Fitting a Minibinder to an Oyster C-Type Lectin Domain

The surface our binder covers is a stretch of helix and several neighbouring loops, where tryptophan, isoleucine and leucine side chains lie among polar ones. It belongs to C-type lectin domain family 17, member A-like isoform X2, from Saccostrea cucullata. Every structure and outcome here is a model's prediction, and none has been tested by experiment.

The target sequence: MEDITMIQVLILWSAPLLTCADCPTGWKNFQDKCYFLSHTLETWTGASIICQSYHSKLAEPNTHSEIGYLSSEVSSVSAGEFWVGITDIIAENQWIYDSSLTPIEITNWGPNEPDGQQGENCVIMSAWFHGKYADVECHTKRKFICERDKPLIGQIVG

The starting minibinder, 87 residues long: QTEMERLDMMARMLLRLAVFAKSKRNAKQARRAAGEDEDEDEDDMSDEEIKEMFKQLLEEAKETLKKATDPEIRRKLNLIIKFLERQ

Here is the predicted structure of the unmutated complex.
């Protein structure tokens, strides 16, 4: 009976080495990504630069589960307004992701949003709208969300 | 890999410059509506410097497009070029 311990040890040691690294301290874990919700306020471009310094980007929610998760996190912050990586600066009312320059695929606008003055070219997720999108002026200072993929420790190194 | 990184940097420079230029125009229009004098002593980029940077980005994007074979890279470059030609 005790000789089964070699099999139990092998099962434990044969667990997939394809575990993701944990998210960095202060980052939230959801599915295959890590998210940083800032405590500081930045312009949209300042937030983008800070995310880049974290080897990340402004969050680009592109699944319903991701939107739902981030909406919940944003709504838990009193008066929370968080930049995401969505803009129409290149062509008015053509909302694109910052990194890919492709159109957003899932609409998540708050009621009567975008309420679309031509000066409002950047997007927040707003606790007021239960985490839904609003367009705002890009030079205003807001909190922001960075996202990055979890690294695969056993496969990355290089 | 290096080609994608350069395009990514070019796109981010473009977006940052486009946002700055829009902000500057909006502030200028607001001062005119209020009847205030224009204040340009804040060491901001001038309108001429902004136009020169857009021109440099346009030239760089066109040169990069000549070498690009990846369809997604080409799509991004054409979008960038179309925007820059309107500036």

On the binder's first helix, Leu15 rests against the target's Ile90, Asp98 and Leu101, and Val19 against its Trp44, Thr45, Ile89 and Cys138. The binder's third helix also meets target Ile90 and Leu101. This design begins as the current lead, from which each variant is made and against which it is judged.

Which way does affinity move with lysine 76 to leucine and phenylalanine 83 to tryptophan? Sharply downward, the model predicts. Binder Lys76 lies against target Leu101, and binder Phe83 against target Ile90, but the variant cannot be placed reliably. Losing a charge or enlarging the ring may be responsible, and we keep neither replacement.

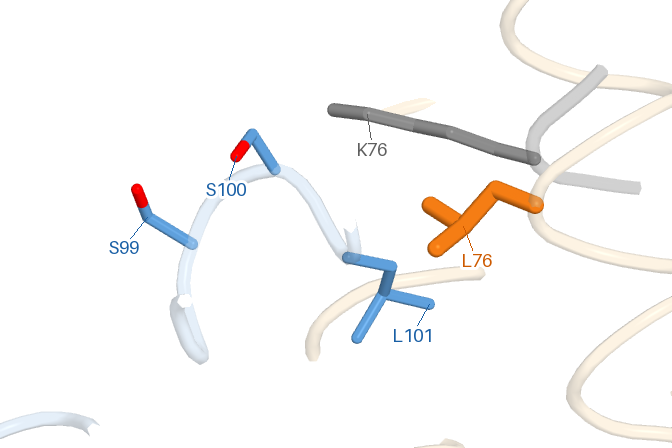
Lysine 76 to leucine, with the old side chain gray, the new one orange, and target Ser99, Ser100 and Leu101 blue. Only one of the repeated predictions is pictured each time, with dashes for its possible hydrogen bonds; the text goes by what most predictions agree on, which may be fewer bonds.

Do leucine 15 to tyrosine and glutamate 72 to proline strengthen or weaken the grip? They are predicted to weaken it, and no dependable arrangement emerges. Tyrosine may be too bulky for leucine's place beside target Ile90 and Leu101. Binder Glu72 only grazes target Ser100 and Thr102, but proline could distort the third helix. The lead stays.

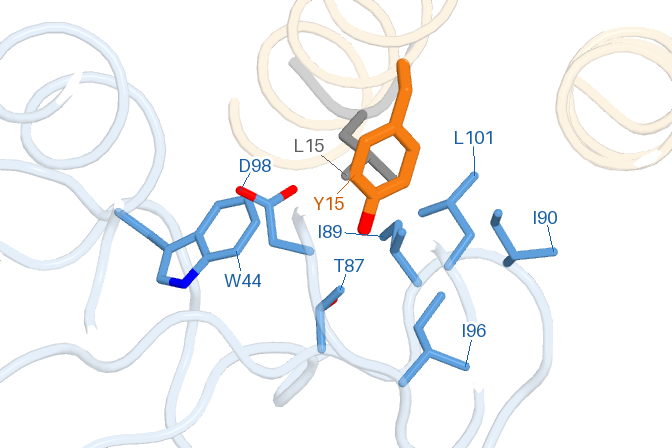
Leucine 15 to tyrosine, with target Trp44, Ile90, Asp98 and Leu101.

Is binding gained or reduced with serine 23 to glycine? Neither; predicted binding is about the same. Both residues just brush target His139, which suggests that the serine hydroxyl contributes little in this design. We keep serine.

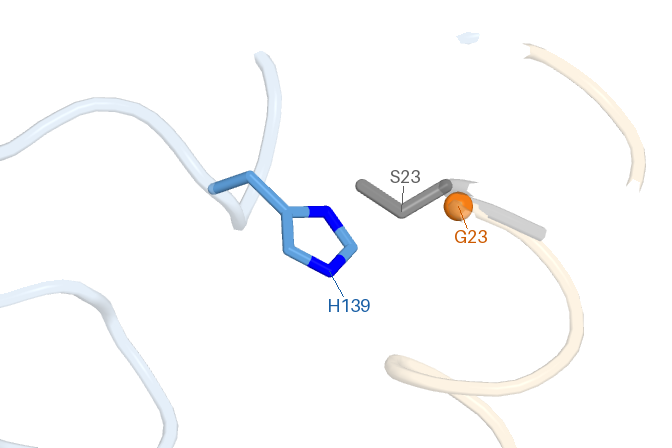
Serine 23 to glycine, with target His139.

How does a variant with alanine 18 to lysine and leucine 79 to phenylalanine compare with the current lead? Far behind it in predicted binding. Binder Ala18 sits against target Ile89, and binder Leu79 against target Ile90, while the variant's position is uncertain. A long, charged side chain beside one isoleucine or a rigid ring beside the other could disturb the fit. Both are dropped.

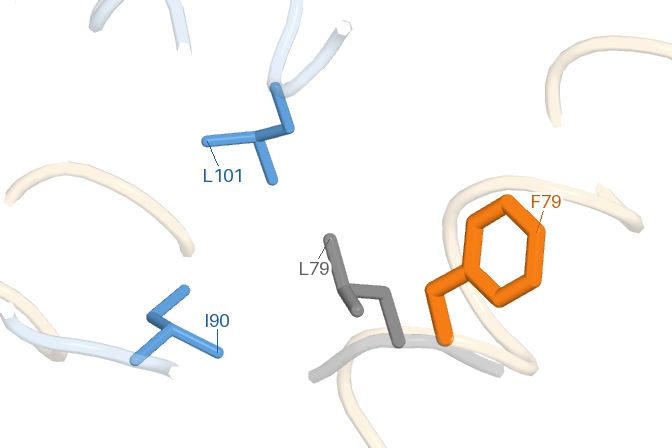
Leucine 79 to phenylalanine, overlaid on the earlier design's pose, with target Ile90 and Leu101.

Where would you expect leucine 15 to aspartate to send affinity? Far downward, by prediction, with no trustworthy docking. Leucine covers the target's nonpolar Ile90 and Leu101 and adjoins its Asp98. Aspartate would offer less hydrocarbon and bring a negative charge close to another, a plausible reason for the loss.

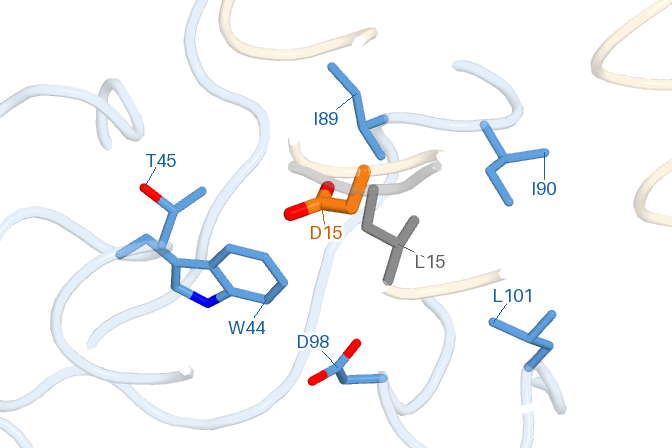
Leucine 15 to aspartate, overlaid on the earlier design's pose, with target Ile90, Asp98 and Leu101.

Can you tell whether arginine 12 to glutamate tightens or loosens the hold? It greatly loosens the modelled hold and leaves the binder's placement unclear. Binder Arg12 hardly reaches target Gln52, so its contacts do not explain so large an effect. Repulsion from target Asp98 is one possibility. Arginine stays.

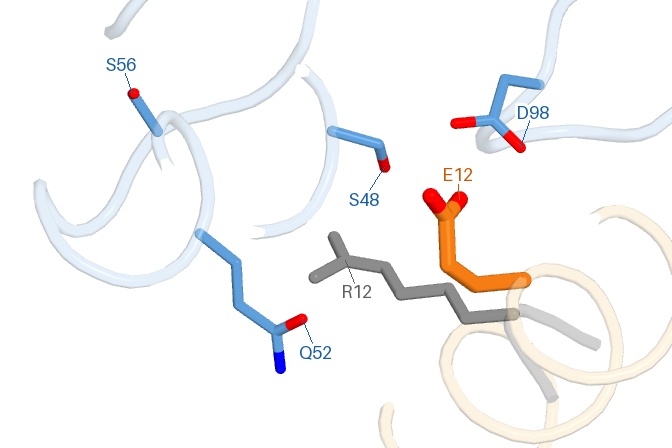
Arginine 12 to glutamate, overlaid on the earlier design's pose, with target Ser48, Gln52, Ser56 and Asp98.

Do we gain or lose binding with leucine 15 to glutamate? We are predicted to lose a great deal, again without a reliable complex. Glutamate is a carbon longer than aspartate, but the extra reach apparently does not make an acid acceptable among target Ile90, Asp98 and Leu101.

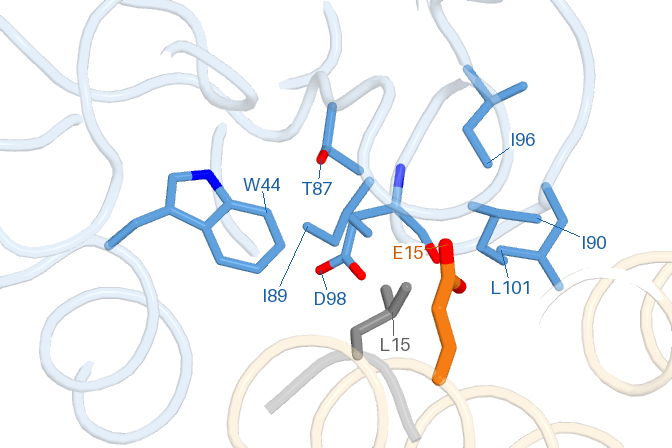
Leucine 15 to glutamate, overlaid on the earlier design's pose, with target Trp44, Ile90, Asp98 and Leu101.

Would arginine 75 to glutamine, with phenylalanine 83 to tyrosine, improve or spoil binding? The pair is expected to spoil it. Binder Arg75 hydrogen-bonds to the backbone of target Leu101, which the shorter glutamine might not reach, and tyrosine adds a hydroxyl to the ring touching target Ile90. The new contacts are uncertain, and we cannot divide the blame. The starting design still leads.

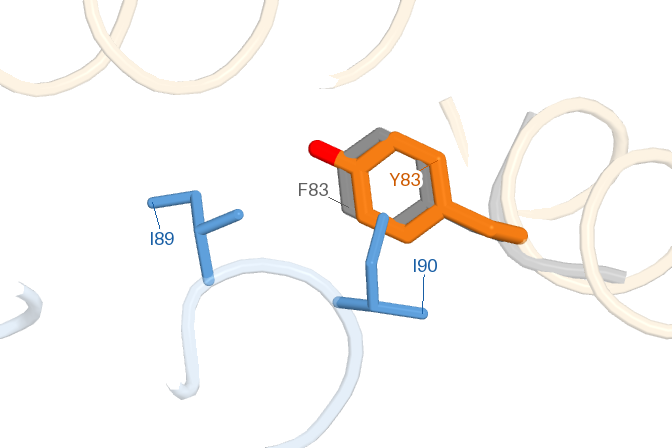
Phenylalanine 83 to tyrosine, with target Ile89 and Ile90.

How does leucine 15 to asparagine stack up against the current lead? Behind it in computed binding, though less so than the acids, and with no settled placement. Asparagine is polar but neutral. We can infer that giving up leucine's nonpolar contact with target Ile90 and Leu101 is costly, and that negative charge adds to the cost.

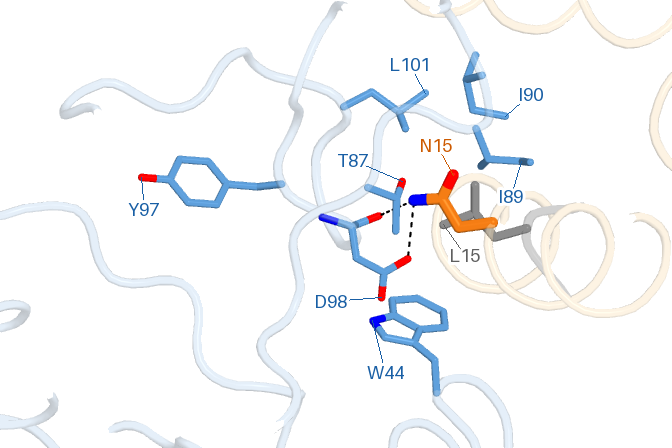
Leucine 15 to asparagine, with target Ile89, Ile90, Asp98 and Leu101.

In which direction do glutamate 36 to leucine and leucine 79 to isoleucine shift affinity? Strongly upward, the model predicts. Where binder Leu79 meets target Ile90, the new isoleucine meets target Leu101. The first helix gains contacts too: binder Asp8 with target Ser99, and binder Arg12 with target Lys57 and Asp98. Isoleucine branches closer to the backbone and may let the helices settle differently. Binder position 36 lies in a loop and has no lasting target contact before or after, yet we cannot exclude an indirect effect. Both replacements enter the current lead.

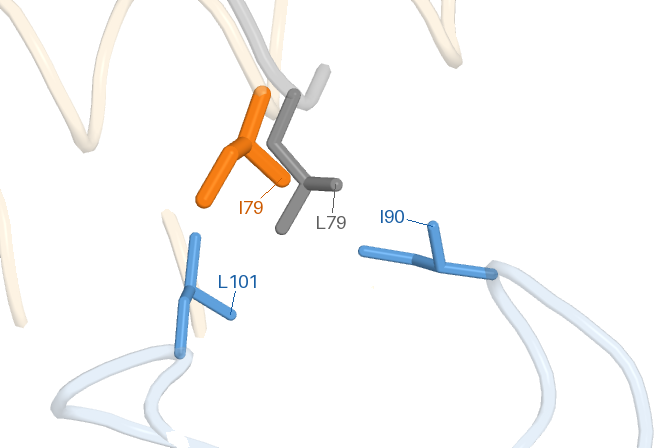
Leucine 79 to isoleucine, with target Ile90 and Leu101.

Does phenylalanine 83 to tyrosine, by itself, weaken or strengthen the grip? Neither; the predicted grip is essentially unchanged. Either ring lies against target Ile90, so the hydroxyl seems tolerated. That casts suspicion on the loss of binder Arg75 in the earlier pair, although the lead has since changed. We retain phenylalanine.

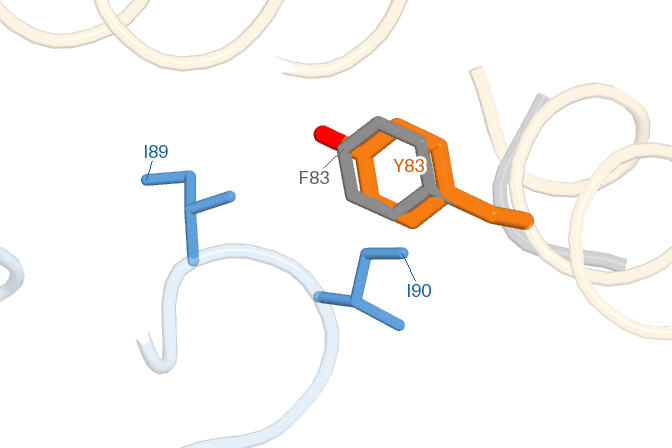
Phenylalanine 83 to tyrosine, shown with the target's Ile89 and Ile90.

Is binding gained or reduced with arginine 16 to isoleucine? Gained, according to the model. Isoleucine keeps arginine's contacts with Thr45, Ser48 and Ile49 on the target helix while giving up hydrogen bonds to its Ser48 and Gln52. Binder Lys76, Ile79 and Phe83 pick up target Leu101, Ile90 and Ile89, respectively, as binder Asp8, Ala11 and Arg12 lose target Ser99, Leu101 and Asp98. A compact nonpolar side chain, together with closer seating of the third helix, seems to outweigh the lost bonds. This variant becomes the current lead.

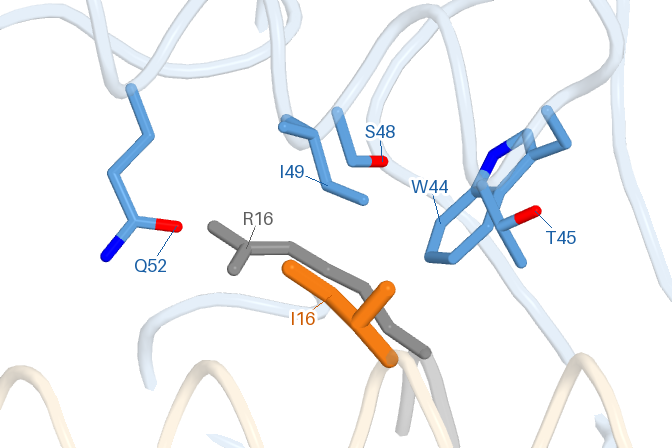
Arginine 16 to isoleucine, with target Thr45, Ser48, Ile49 and Gln52.

Do you expect valine 19 to leucine and phenylalanine 83 to aspartate to improve or spoil binding? They are predicted to spoil it badly. Binder Leu19 reaches target Thr87 and Cys122 but leaves Thr45, and binder Ile16 loses target Ile49. Binder Asp83 loses target Ile89 and sets a charge against nonpolar Ile90. A new hydrogen bond from binder Lys22 to the backbone of target Ile89 apparently cannot compensate. Either replacement could do the damage, and neither is kept.

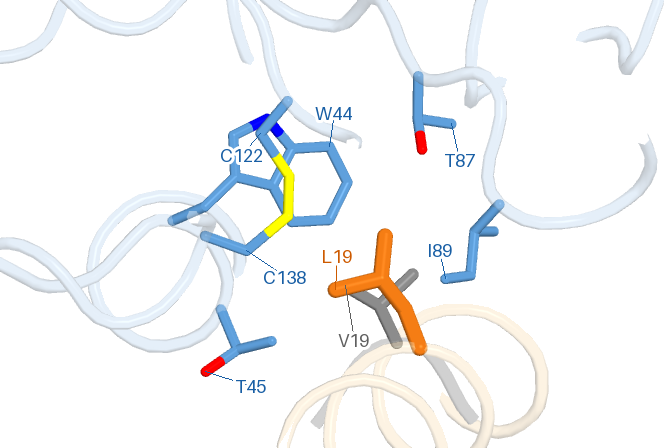
Valine 19 to leucine, with target Trp44, Thr45, Thr87, Ile89, Cys122 and Cys138.

Where do methionine 9 to glutamate and isoleucine 80 to methionine leave us against the current lead? Roughly level in predicted binding. Binder position 9 only skims target Gln52 with either residue, and methionine at 80 preserves the contact with target Leu101. A peripheral charge and a nonpolar exchange seem tolerated together, and the lead is unchanged.

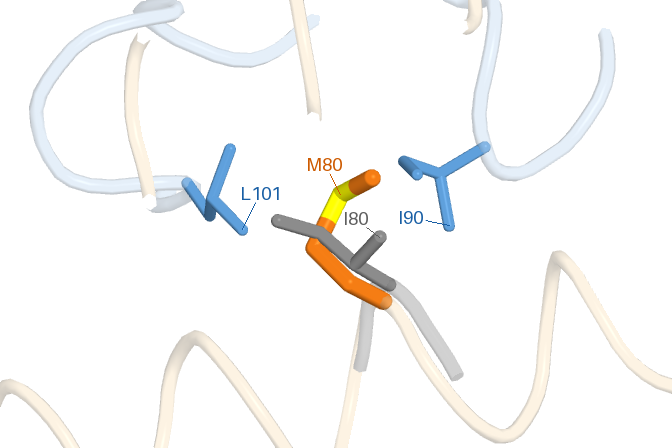
Isoleucine 80 to methionine, with target Ile90 and Leu101.

Can you predict how phenylalanine 20 to tyrosine and lysine 76 to arginine move affinity? Computed affinity drops. Binder Phe20 rests on target Thr45, which tyrosine scarcely touches. Binder Arg76 keeps lysine's hydrogen bond to the backbone of target Ser99 and adds one to that of Ser100, but leaves Leu101. Binder Ala11, Ala18 and Val19 gain target Leu101, Ile89 and Cys122, respectively, while binder Phe83 loses target Ile89. The lost contacts may matter more than the new ones. We set the pair aside.

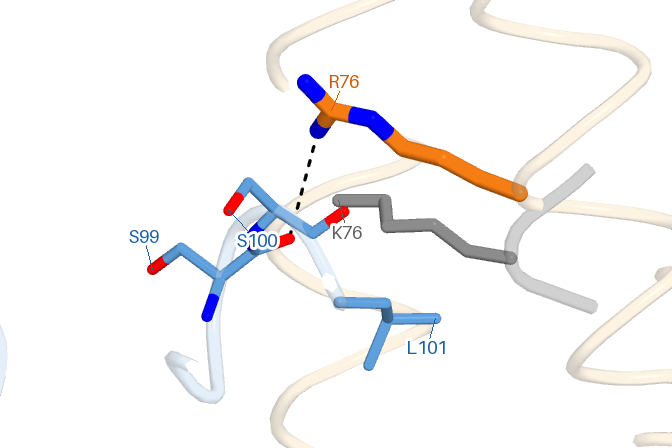
Lysine 76 to arginine, with target Ser99, Ser100 and Leu101.

Is the grip stronger or weaker with isoleucine 16 to arginine and arginine 86 to lysine? Weaker, in the model. Binder Arg16 regains its hydrogen bonds to target Ser48 and Gln52, and the earlier rearrangement reverses: the first helix recovers contacts while the third sheds them. Binder Lys86 also lacks arginine's hydrogen bond to the backbone of target Ile90. The result agrees with what we saw for position 16 alone, leaving the cost of lysine unknown. The lead stands.

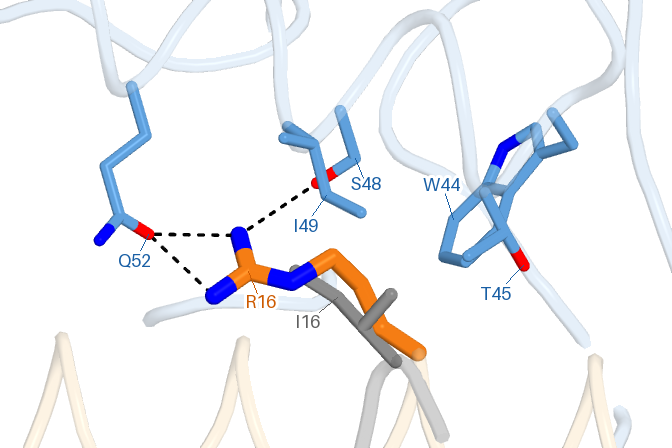
Isoleucine 16 to arginine, with target Thr45, Ser48, Ile49 and Gln52.

The best design overall therefore carries arginine 16 to isoleucine, glutamate 36 to leucine and leucine 79 to isoleucine. It is predicted to bind far better than the start, and its interface is modelled with confidence.

Its sequence: QTEMERLDMMARMLLILAVFAKSKRNAKQARRAAGLDEDEDEDDMSDEEIKEMFKQLLEEAKETLKKATDPEIRRKLNIIIKFLERQ

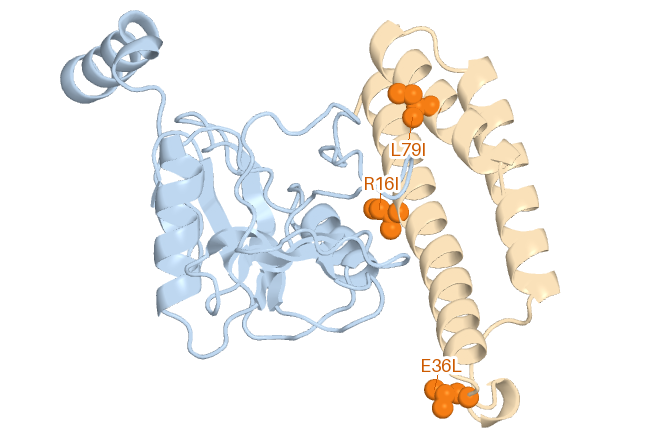
The whole final complex, with the target pale blue, the binder pale orange, and side chains that differ from the start as orange spheres.

What, then, does this target want? The predictions favor nonpolar side chains on the binder's first helix: leucine at 15 against target Asp98 and Leu101, and isoleucine over arginine at 16 against target Thr45, Ser48 and Ile49. The best design also keeps Val19 beside target Trp44 and Ile89, and Phe20 on target Thr45.

On the third helix, the favored arrangement covers the target's Ile89, Ile90 and Leu101 with Lys76, Ile79, isoleucine or methionine at 80, and phenylalanine or tyrosine at 83. Around this patch, binder Arg75, Lys76 and Arg86 hydrogen-bond to the target backbone, while binder Ser23 and Asn26 bond to target His139 and Asn121.

The predictions argue most clearly against acids or asparagine at binder position 15, and glutamate at 12. Larger residues at 18, 19 and 79, proline at 72, and aspartate or tryptophan at 83 are suspect, though seen only in pairs. On this surface, the predictions tend to favor well-fitted nonpolar contact over an extra hydrogen bond.